# Mutating a helical minibinder against a DUF5666 protein

## The starting design

The target was a DUF5666 domain-containing protein from Limisphaerales, possibly one domain of a larger chain.

Target sequence: MAATAIMLGATMVQGAAAPSQNTVPPPAAKTSKRNPPFVGVVQKVDITKGTLTLNGKDGGRVFYVTSESRITKNGQPAKLTDAKVGEEAAGTFKDEDGKRYAVTLRLGPKPEPNPATK

Starting binder sequence: SLRAVRRMLRRIFEVLKEEFERPGGYSKEEIYRYFREYAYEMVFGDGRDSPESRRLVERAIRRFRRYLESQ

Here is the predicted structure of the unmutated complex.
């Protein structure tokens, strides 16, 4: 763990006195940054509201799935109705109006592509 | 079950590793924070909190941190 102490040390430089607070607006220098990822286990699917709930505290993580969401299951095009409780789910989302909208949604386990563990 | 937790921790590792490695990706600190958050959700959101599950989560977190520090 060669760099562990360095990273922790930088974090520890936050002084006890943060008078005006380090409310540094993160430079949105990531104008090209991708939508944040998500990954988890499906706990609930609500076809009527168009939502998918993944495991998490406080009743789970709710993602809105719309006609703009790109949904796949095992690498093939899919629909929200193909999601099953207990299944793995991963993808990317965007936050809009305090709600998470799935941009991409991949359902189901992904076979490990190991032709020989080489 | 613990097997399911272990499988999901491996999946979380794979997903976040791919996202970190993509161009325009997240900082090491940010992706590590996502990893910890999602890994711990495996034991808390479903009532699977146990010493064995927590040990699996903590081991996965150490593995991911080592991966990041080697980058």
């Amino acid at each position: 763990m060669a760099a562990t102490a360095i990273m922790l040390g930088a974090t520890m430089v936050q002084g006890a006195a943060a008078p005006s607070q380090n409310t540094v607006p993160p430079p949105a220098a990531k104008t090209s940054k991708r939508n944040p990822p998500f990954v988890g286990v499906v706990q609930k699917v609500d076809i009527t509201k168009g939502t998918l709930t993944l495991n998490g505290k406080d009743g789970g993580r709710v993602f809105y799935v719309t006609s703009e969401s790109r949904i796949t299951k095992n690498g093939q095009p899919a629909k929200l109705t193909d999601a099953k409780v207990g299944e793995e789910a991963a993808g990317t989302f965007k936050d809009e109006d305090g709600k998470r909208y799935a941009v991409t949604l991949r359902l189901g386990p992904k076979p490990e592509p190991n032709p020989a563990t080489k | 079950s613990l097997r399911a937790v272990r499988r999901m921790l491996r999946r979380i590792f794979e997903v976040l590793k791919e996202e970190f490695e993509r161009p325009g990706g997240y900082s090491k600190e940010e992706i590590y924070r996502y990893f910890r958050e999602y890994a711990y959700e495996m034991v808390f959101g479903d009532g699977r909190d146990s010493p064995e599950s927590r040990r699996l989560v903590e081991r996965a977190i150490r593995r991911f941190r080592r991966y990041l520090e080697s980058q």

All structures and binding effects described here were computed, and however plausible they look, none was measured.

The 71-residue binder laid two helices against the target's strands. From the first helix, Met8 met the target's Gly40, Val41 and Glu88, Ile12 and Val15 covered its Val39, and Leu16 and Glu19 rested on its Pro37. Tyr26, in the binder's connecting loop, hydrogen-bonded to the target backbone at Arg34 and Asn35. From the second helix, Tyr38 hydrogen-bonded to the backbone of target Pro37, and Glu41 formed a salt bridge with target Arg61.

Each mutant was made from, and compared with, the best design up to that point, called the template.

## Both helices against the target's strands

The binder was altered by V15R, and its predicted grip on the target was thereby loosened. The first-helix valine had lain against target Val39. Arginine kept that contact and hydrogen-bonded to the backbone of target Gly91, but the binder moved, and its Tyr26 lost the bond to target Arg34. A long, charged side chain probably fitted this nonpolar spot less well. The template was kept.

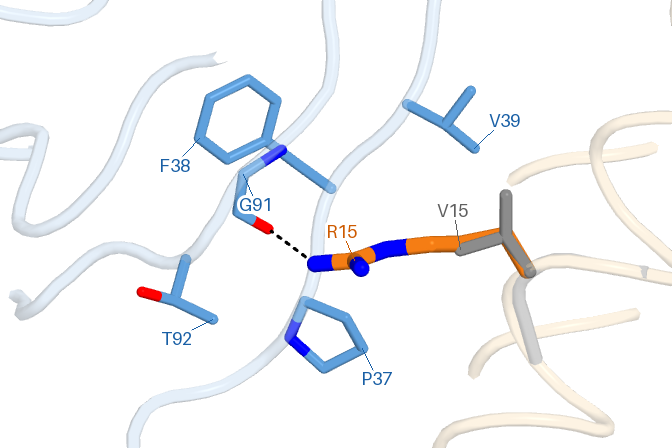
V15R near target Val39 and Gly91, with the old binder laid onto the new pose; old side chains are gray, new ones orange and target residues blue. In every panel, a dashed line is a polar contact in that particular model; the text counts only contacts that most of the models share.

The L16R mutation seemed to hurt predicted binding badly and was dropped. Leucine, one position further along the helix, had covered target Pro37. The mutant could not be placed reliably, so its contacts were unknown, but a proline ring offers little to compensate for burying a charge.

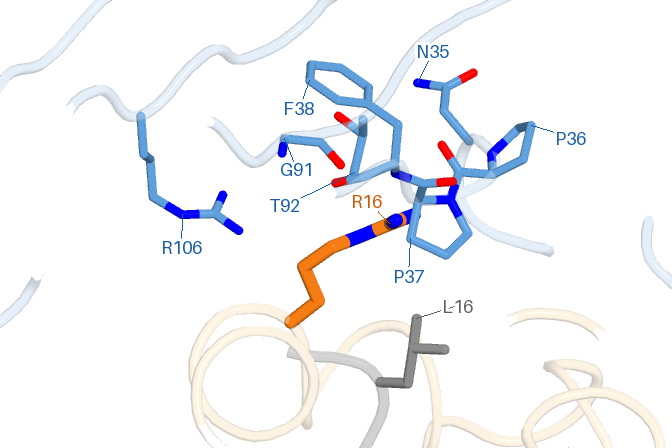
L16R near target Pro37 and Phe38, with the mutant laid onto the template's pose.

Computed binding after E41F was much weaker, and the template stood. This second-helix glutamate had paired with target Arg61, touched target Gly56 and made a backbone hydrogen bond to target Asn55. No trustworthy arrangement emerged with phenylalanine, which cannot form a salt bridge and may have been too bulky here.

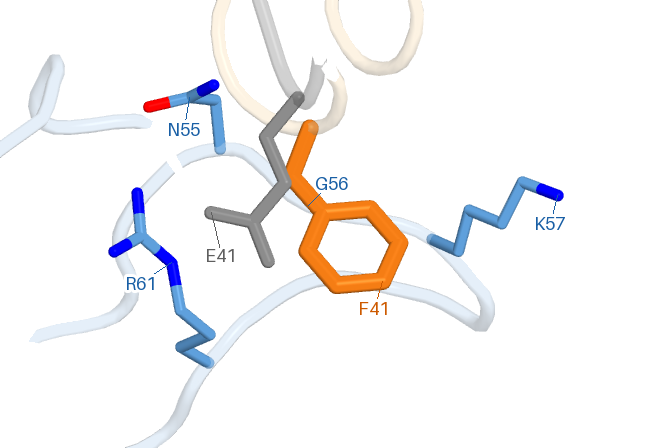
E41F near target Asn55, Gly56, Lys57 and Arg61, with the mutant laid onto the template's pose.

## The binder's loop and second helix

In the presence of R10H and G25W, modelled binding appeared greatly diminished, and neither was kept. Arg10 in the binder's first helix and Gly25 in its loop had made no lasting target contact, and the mutant's position was uncertain. Tryptophan may have strained a turn that suited glycine, but the contacts gave no explanation and the mutations could not be separated.

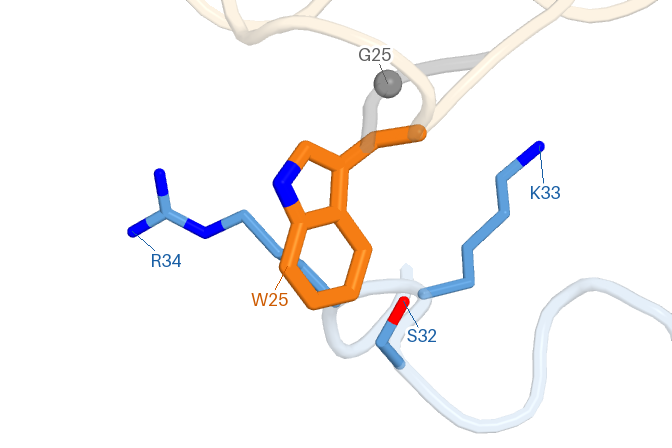
G25W near target Ser32, Lys33 and Arg34, with the mutant laid onto the template's pose.

With Y34W, the binder's predicted grip was tightened. Tyrosine at this second-helix position had only grazed the target's Pro36 and Pro37, whereas tryptophan settled against both as the binder adjusted its seat. Proline rings stack well on aromatic faces, and the larger indole probably filled space that tyrosine had left open. This mutant became the template.

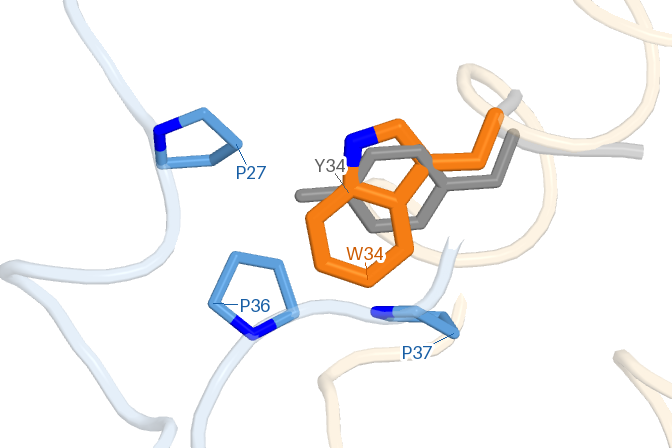
Y34W beside target Pro27, Pro36 and Pro37.

The S27P mutation seemed to hurt in the model and was set aside. Neither serine nor proline at this binder loop position held a steady target contact. The binder nevertheless shifted, and its Glu41 lost the backbone hydrogen bond to target Asn55. Proline's restricted backbone may have changed how the loop presented the second helix.

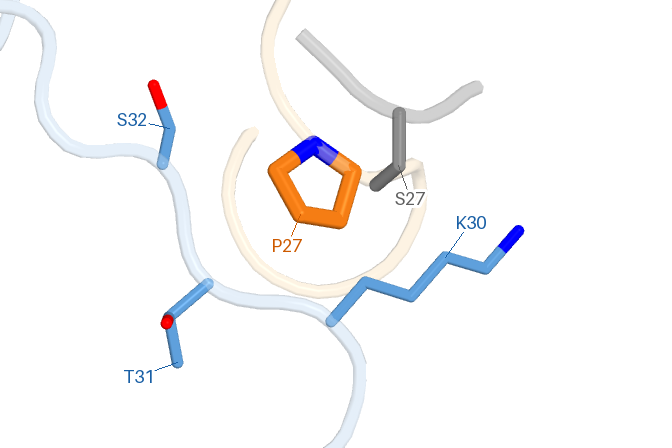
S27P near target Lys30, Thr31 and Ser32.

Predicted binding after M8F and Y38L was much weaker, so the template was unchanged. In the first helix, phenylalanine kept methionine's contact with target Val41 but not those with Gly40 and Glu88. In the second, tyrosine had bonded to the backbone of target Pro37 and touched Phe38, Val39 and Arg61, while leucine reached only Val39. Losing the hydroxyl and ring was a plausible cost, though either mutation could have been responsible.

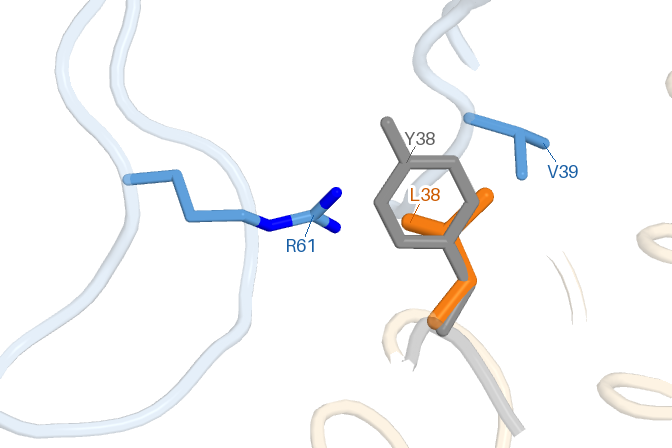
Y38L near target Val39 and Arg61, with the old binder laid onto the new pose.

With M8G and E41K present, computed binding appeared sharply diminished, and the pair was discarded. No dependable placement was found. Glycine removed the side chain that had met target Gly40, Val41 and Glu88, and it tends to destabilize helices. Lysine put a positive charge where the binder's glutamate had paired with target Arg61. Both were plausible liabilities.

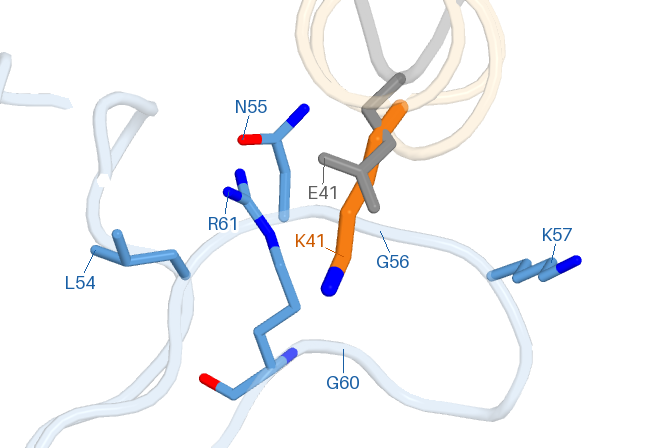
E41K near target Asn55, Lys57 and Arg61, with the mutant laid onto the template's pose.

## The first helix and the adjoining loop

The binder was altered by E14A, which loosened its predicted grip considerably. The first-helix glutamate had only brushed target Lys110, and alanine made no steady contact. The binder moved, and its Tyr26 left target Pro36. Attraction to the nearby lysine may have mattered, but the contacts did not account for so large an effect. Glutamate was retained.

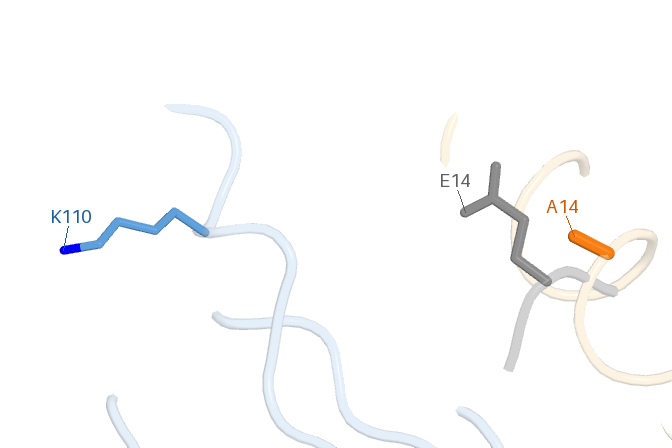
E14A near target Lys110.

The R11Y and E19D mutations, both in the first helix, together seemed to hurt predicted binding and were not kept. The binder's Arg11 had formed a salt bridge with target Glu88 while sitting near the like charges of Arg106 and Lys110. Tyrosine instead lay against target Val39 and Glu88. The shorter Asp19 scarcely reached target Pro37, on which glutamate had rested. Any gain from one mutation could have been masked by the other.

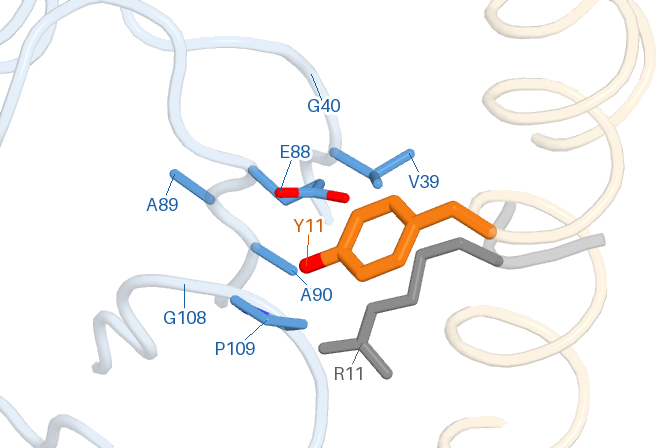
R11Y near target Val39, Glu88, Ala89 and Ala90.

Modelled binding after G25L and E30Y was much weaker, and the template stayed. Both positions had lacked steady contacts; now the binder's loop Leu25 met target Arg34, and its second-helix Tyr30 met target Pro36. However, the binder shifted, its Trp34 lost target Pro37 and its Met8 lost target Glu88. The added bulk may have displaced more useful packing than it supplied.

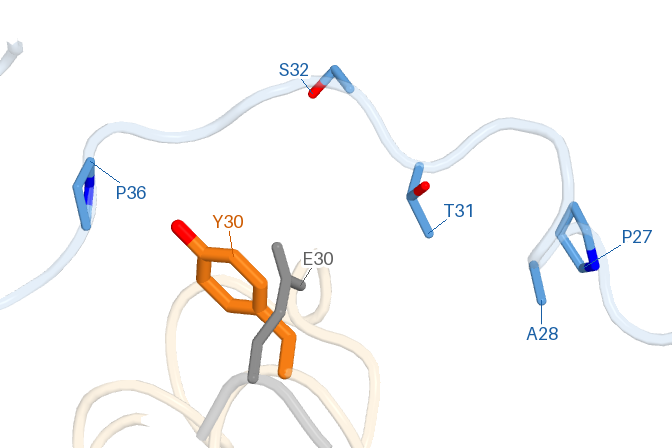
E30Y near target Pro27, Ser32 and Pro36.

In the presence of R11F and G25S, predicted binding appeared enhanced. Phenylalanine gave up arginine's salt bridge with target Glu88, escaped the positive charges nearby, and spread across target Val39, Glu88, Ala89 and Ala90. The loop serine only skimmed target Arg34. As the binder resettled, its Met42 gained target Val39 and Gly40 and took over from Glu41 the backbone hydrogen bond to target Asn55. A ring on a largely nonpolar patch was an appealing explanation, but neither mutation was tested alone. Both entered the template.

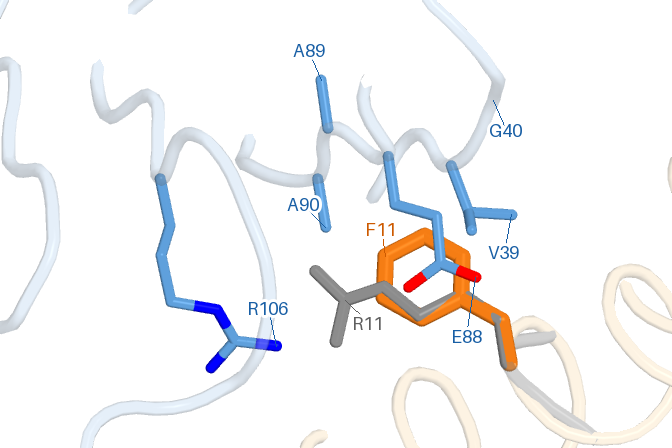
R11F near target Val39, Glu88, Ala89 and Ala90, with the old binder laid onto the new pose.

The binder was next altered by E19Q and D46Y, and its computed grip was greatly loosened. In the template, the binder's Glu19 had formed a salt bridge with target Arg34; glutamine replaced this with neutral hydrogen bonding and touched target Pro37. In the second helix, Asp46 had been marginal, while tyrosine lay against target Asn55 and bonded to it. Meanwhile, binder Met42 lost its own bond to that asparagine. The new contacts apparently did not repay the losses, and the pair was dropped.

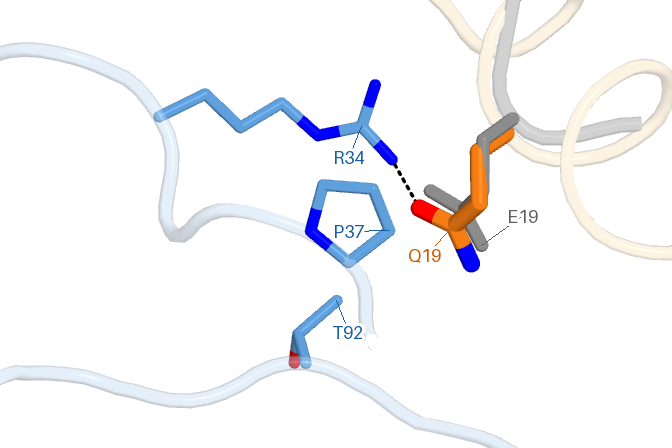
E19Q near target Arg34, Pro37 and Thr92.

The S27P mutation, repeated on this template, again seemed to hurt predicted binding and was left out. The loop position still made no steady contact, and the backbone hydrogen bond to target Asn55, now from binder Met42, was again lost. The repetition suggested an indirect effect through loop geometry.

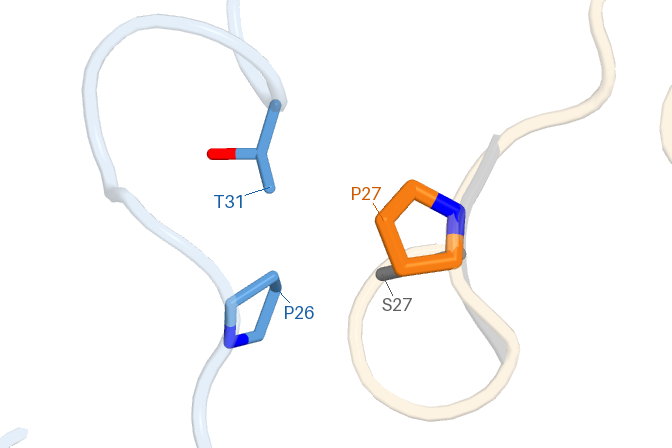
S27P near target Pro26 and Thr31, with the old binder laid onto the new pose.

## The second helix beside the target's prolines

Predicted binding after W34A was much weaker, so tryptophan stayed. The indole had contacted the target's Pro27, Pro36 and Pro37, and alanine held none of them. The binder shifted, and its Met42 lost the bond to target Asn55. This single mutation supported the idea that a large ring here helped seat the whole helix.

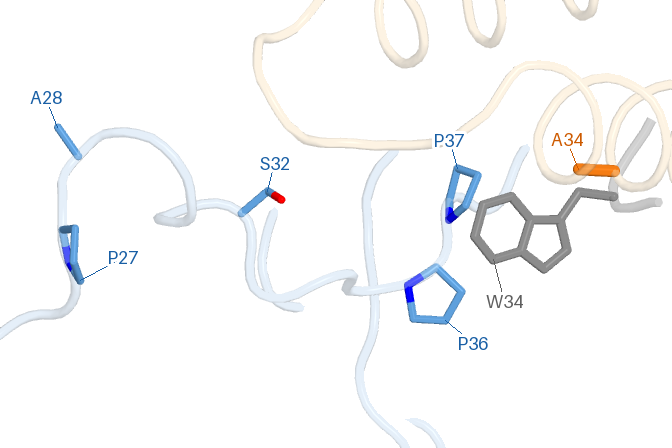
W34A near target Pro27, Pro36 and Pro37.

With F11R and W34F, modelled binding appeared strongly diminished, and neither was carried forward. The restored arginine lost the packing across target Val39 and Glu88 to Ala90, and again sat near target Arg106. The binder's smaller Phe34 kept only Pro37 among the target's prolines. Both sites lost nonpolar coverage, and their shares of the decline could not be separated.

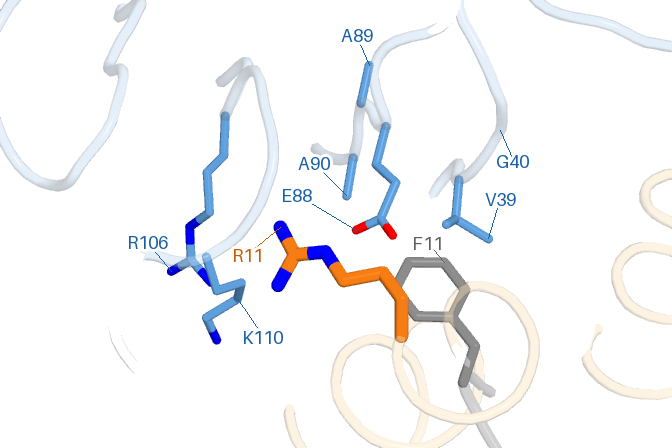
F11R near target Val39, Glu88, Ala90 and Arg106.

The binder was altered by S25G and R33E, and its predicted grip was thereby loosened substantially. Glycine in the loop skimmed target Arg34, as serine had. The second-helix Arg33 had lightly touched target Pro27, whereas glutamate made no steady contact. Further away, binder Glu41 lost its packing against target Arg61, and Met42 its packing against target Asn55. The small local differences did not explain the drop, and the template was kept.

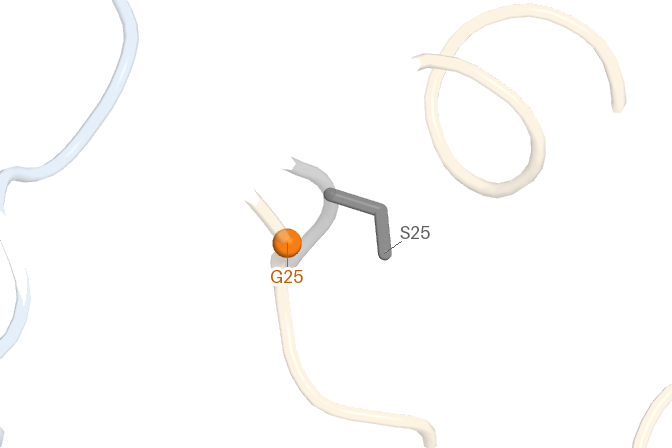
S25G, with the old binder laid onto the new pose and no target residue close enough to be drawn.

## What the target wants from a binder

The best design carried R11F, G25S and Y34W. It was predicted to bind far better than the starting design, with a confidently modelled interface.

Final binder sequence: SLRAVRRMLRFIFEVLKEEFERPGSYSKEEIYRWFREYAYEMVFGDGRDSPESRRLVERAIRRFRRYLESQ

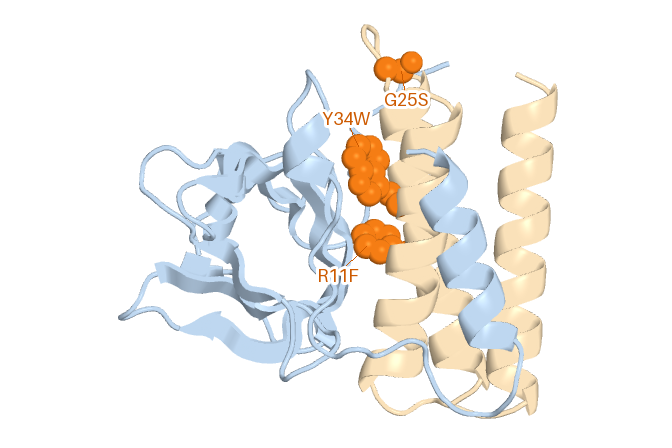
The final complex, with the target in pale blue, the binder in pale orange and side chains that differ from the start as orange spheres.

The predictions favored nonpolar cover over the target's prolines and neighboring strands. The clearest preference was for tryptophan at binder position 34, against target Pro27, Pro36 and Pro37. Binder Leu16 covered target Pro37, while Ile12, Val15 and Met42 gathered around target Val39. Phenylalanine at binder position 11 extended this cover to target Ala89 and Ala90, though its benefit was seen only together with Ser25. The binder's Tyr26 and Tyr38 combined ring packing with hydrogen bonds to the target backbone.

Around that core, the favored design matched the target's charges, with binder Arg7 facing target Glu88, Glu18 facing Arg106 and Lys110, and Glu19 facing Arg34. The models also preferred keeping the binder's Glu41 beside target Lys57 and Arg61, and its Glu14 despite little direct contact.

The predictions disfavored arginine at binder positions 15 and 16, alanine at 34, phenylalanine at 41 and proline at 27. Bulky residues at binder position 25 also fared poorly, though only in double mutants. New contacts often failed to help when the binder shifted and lost established ones.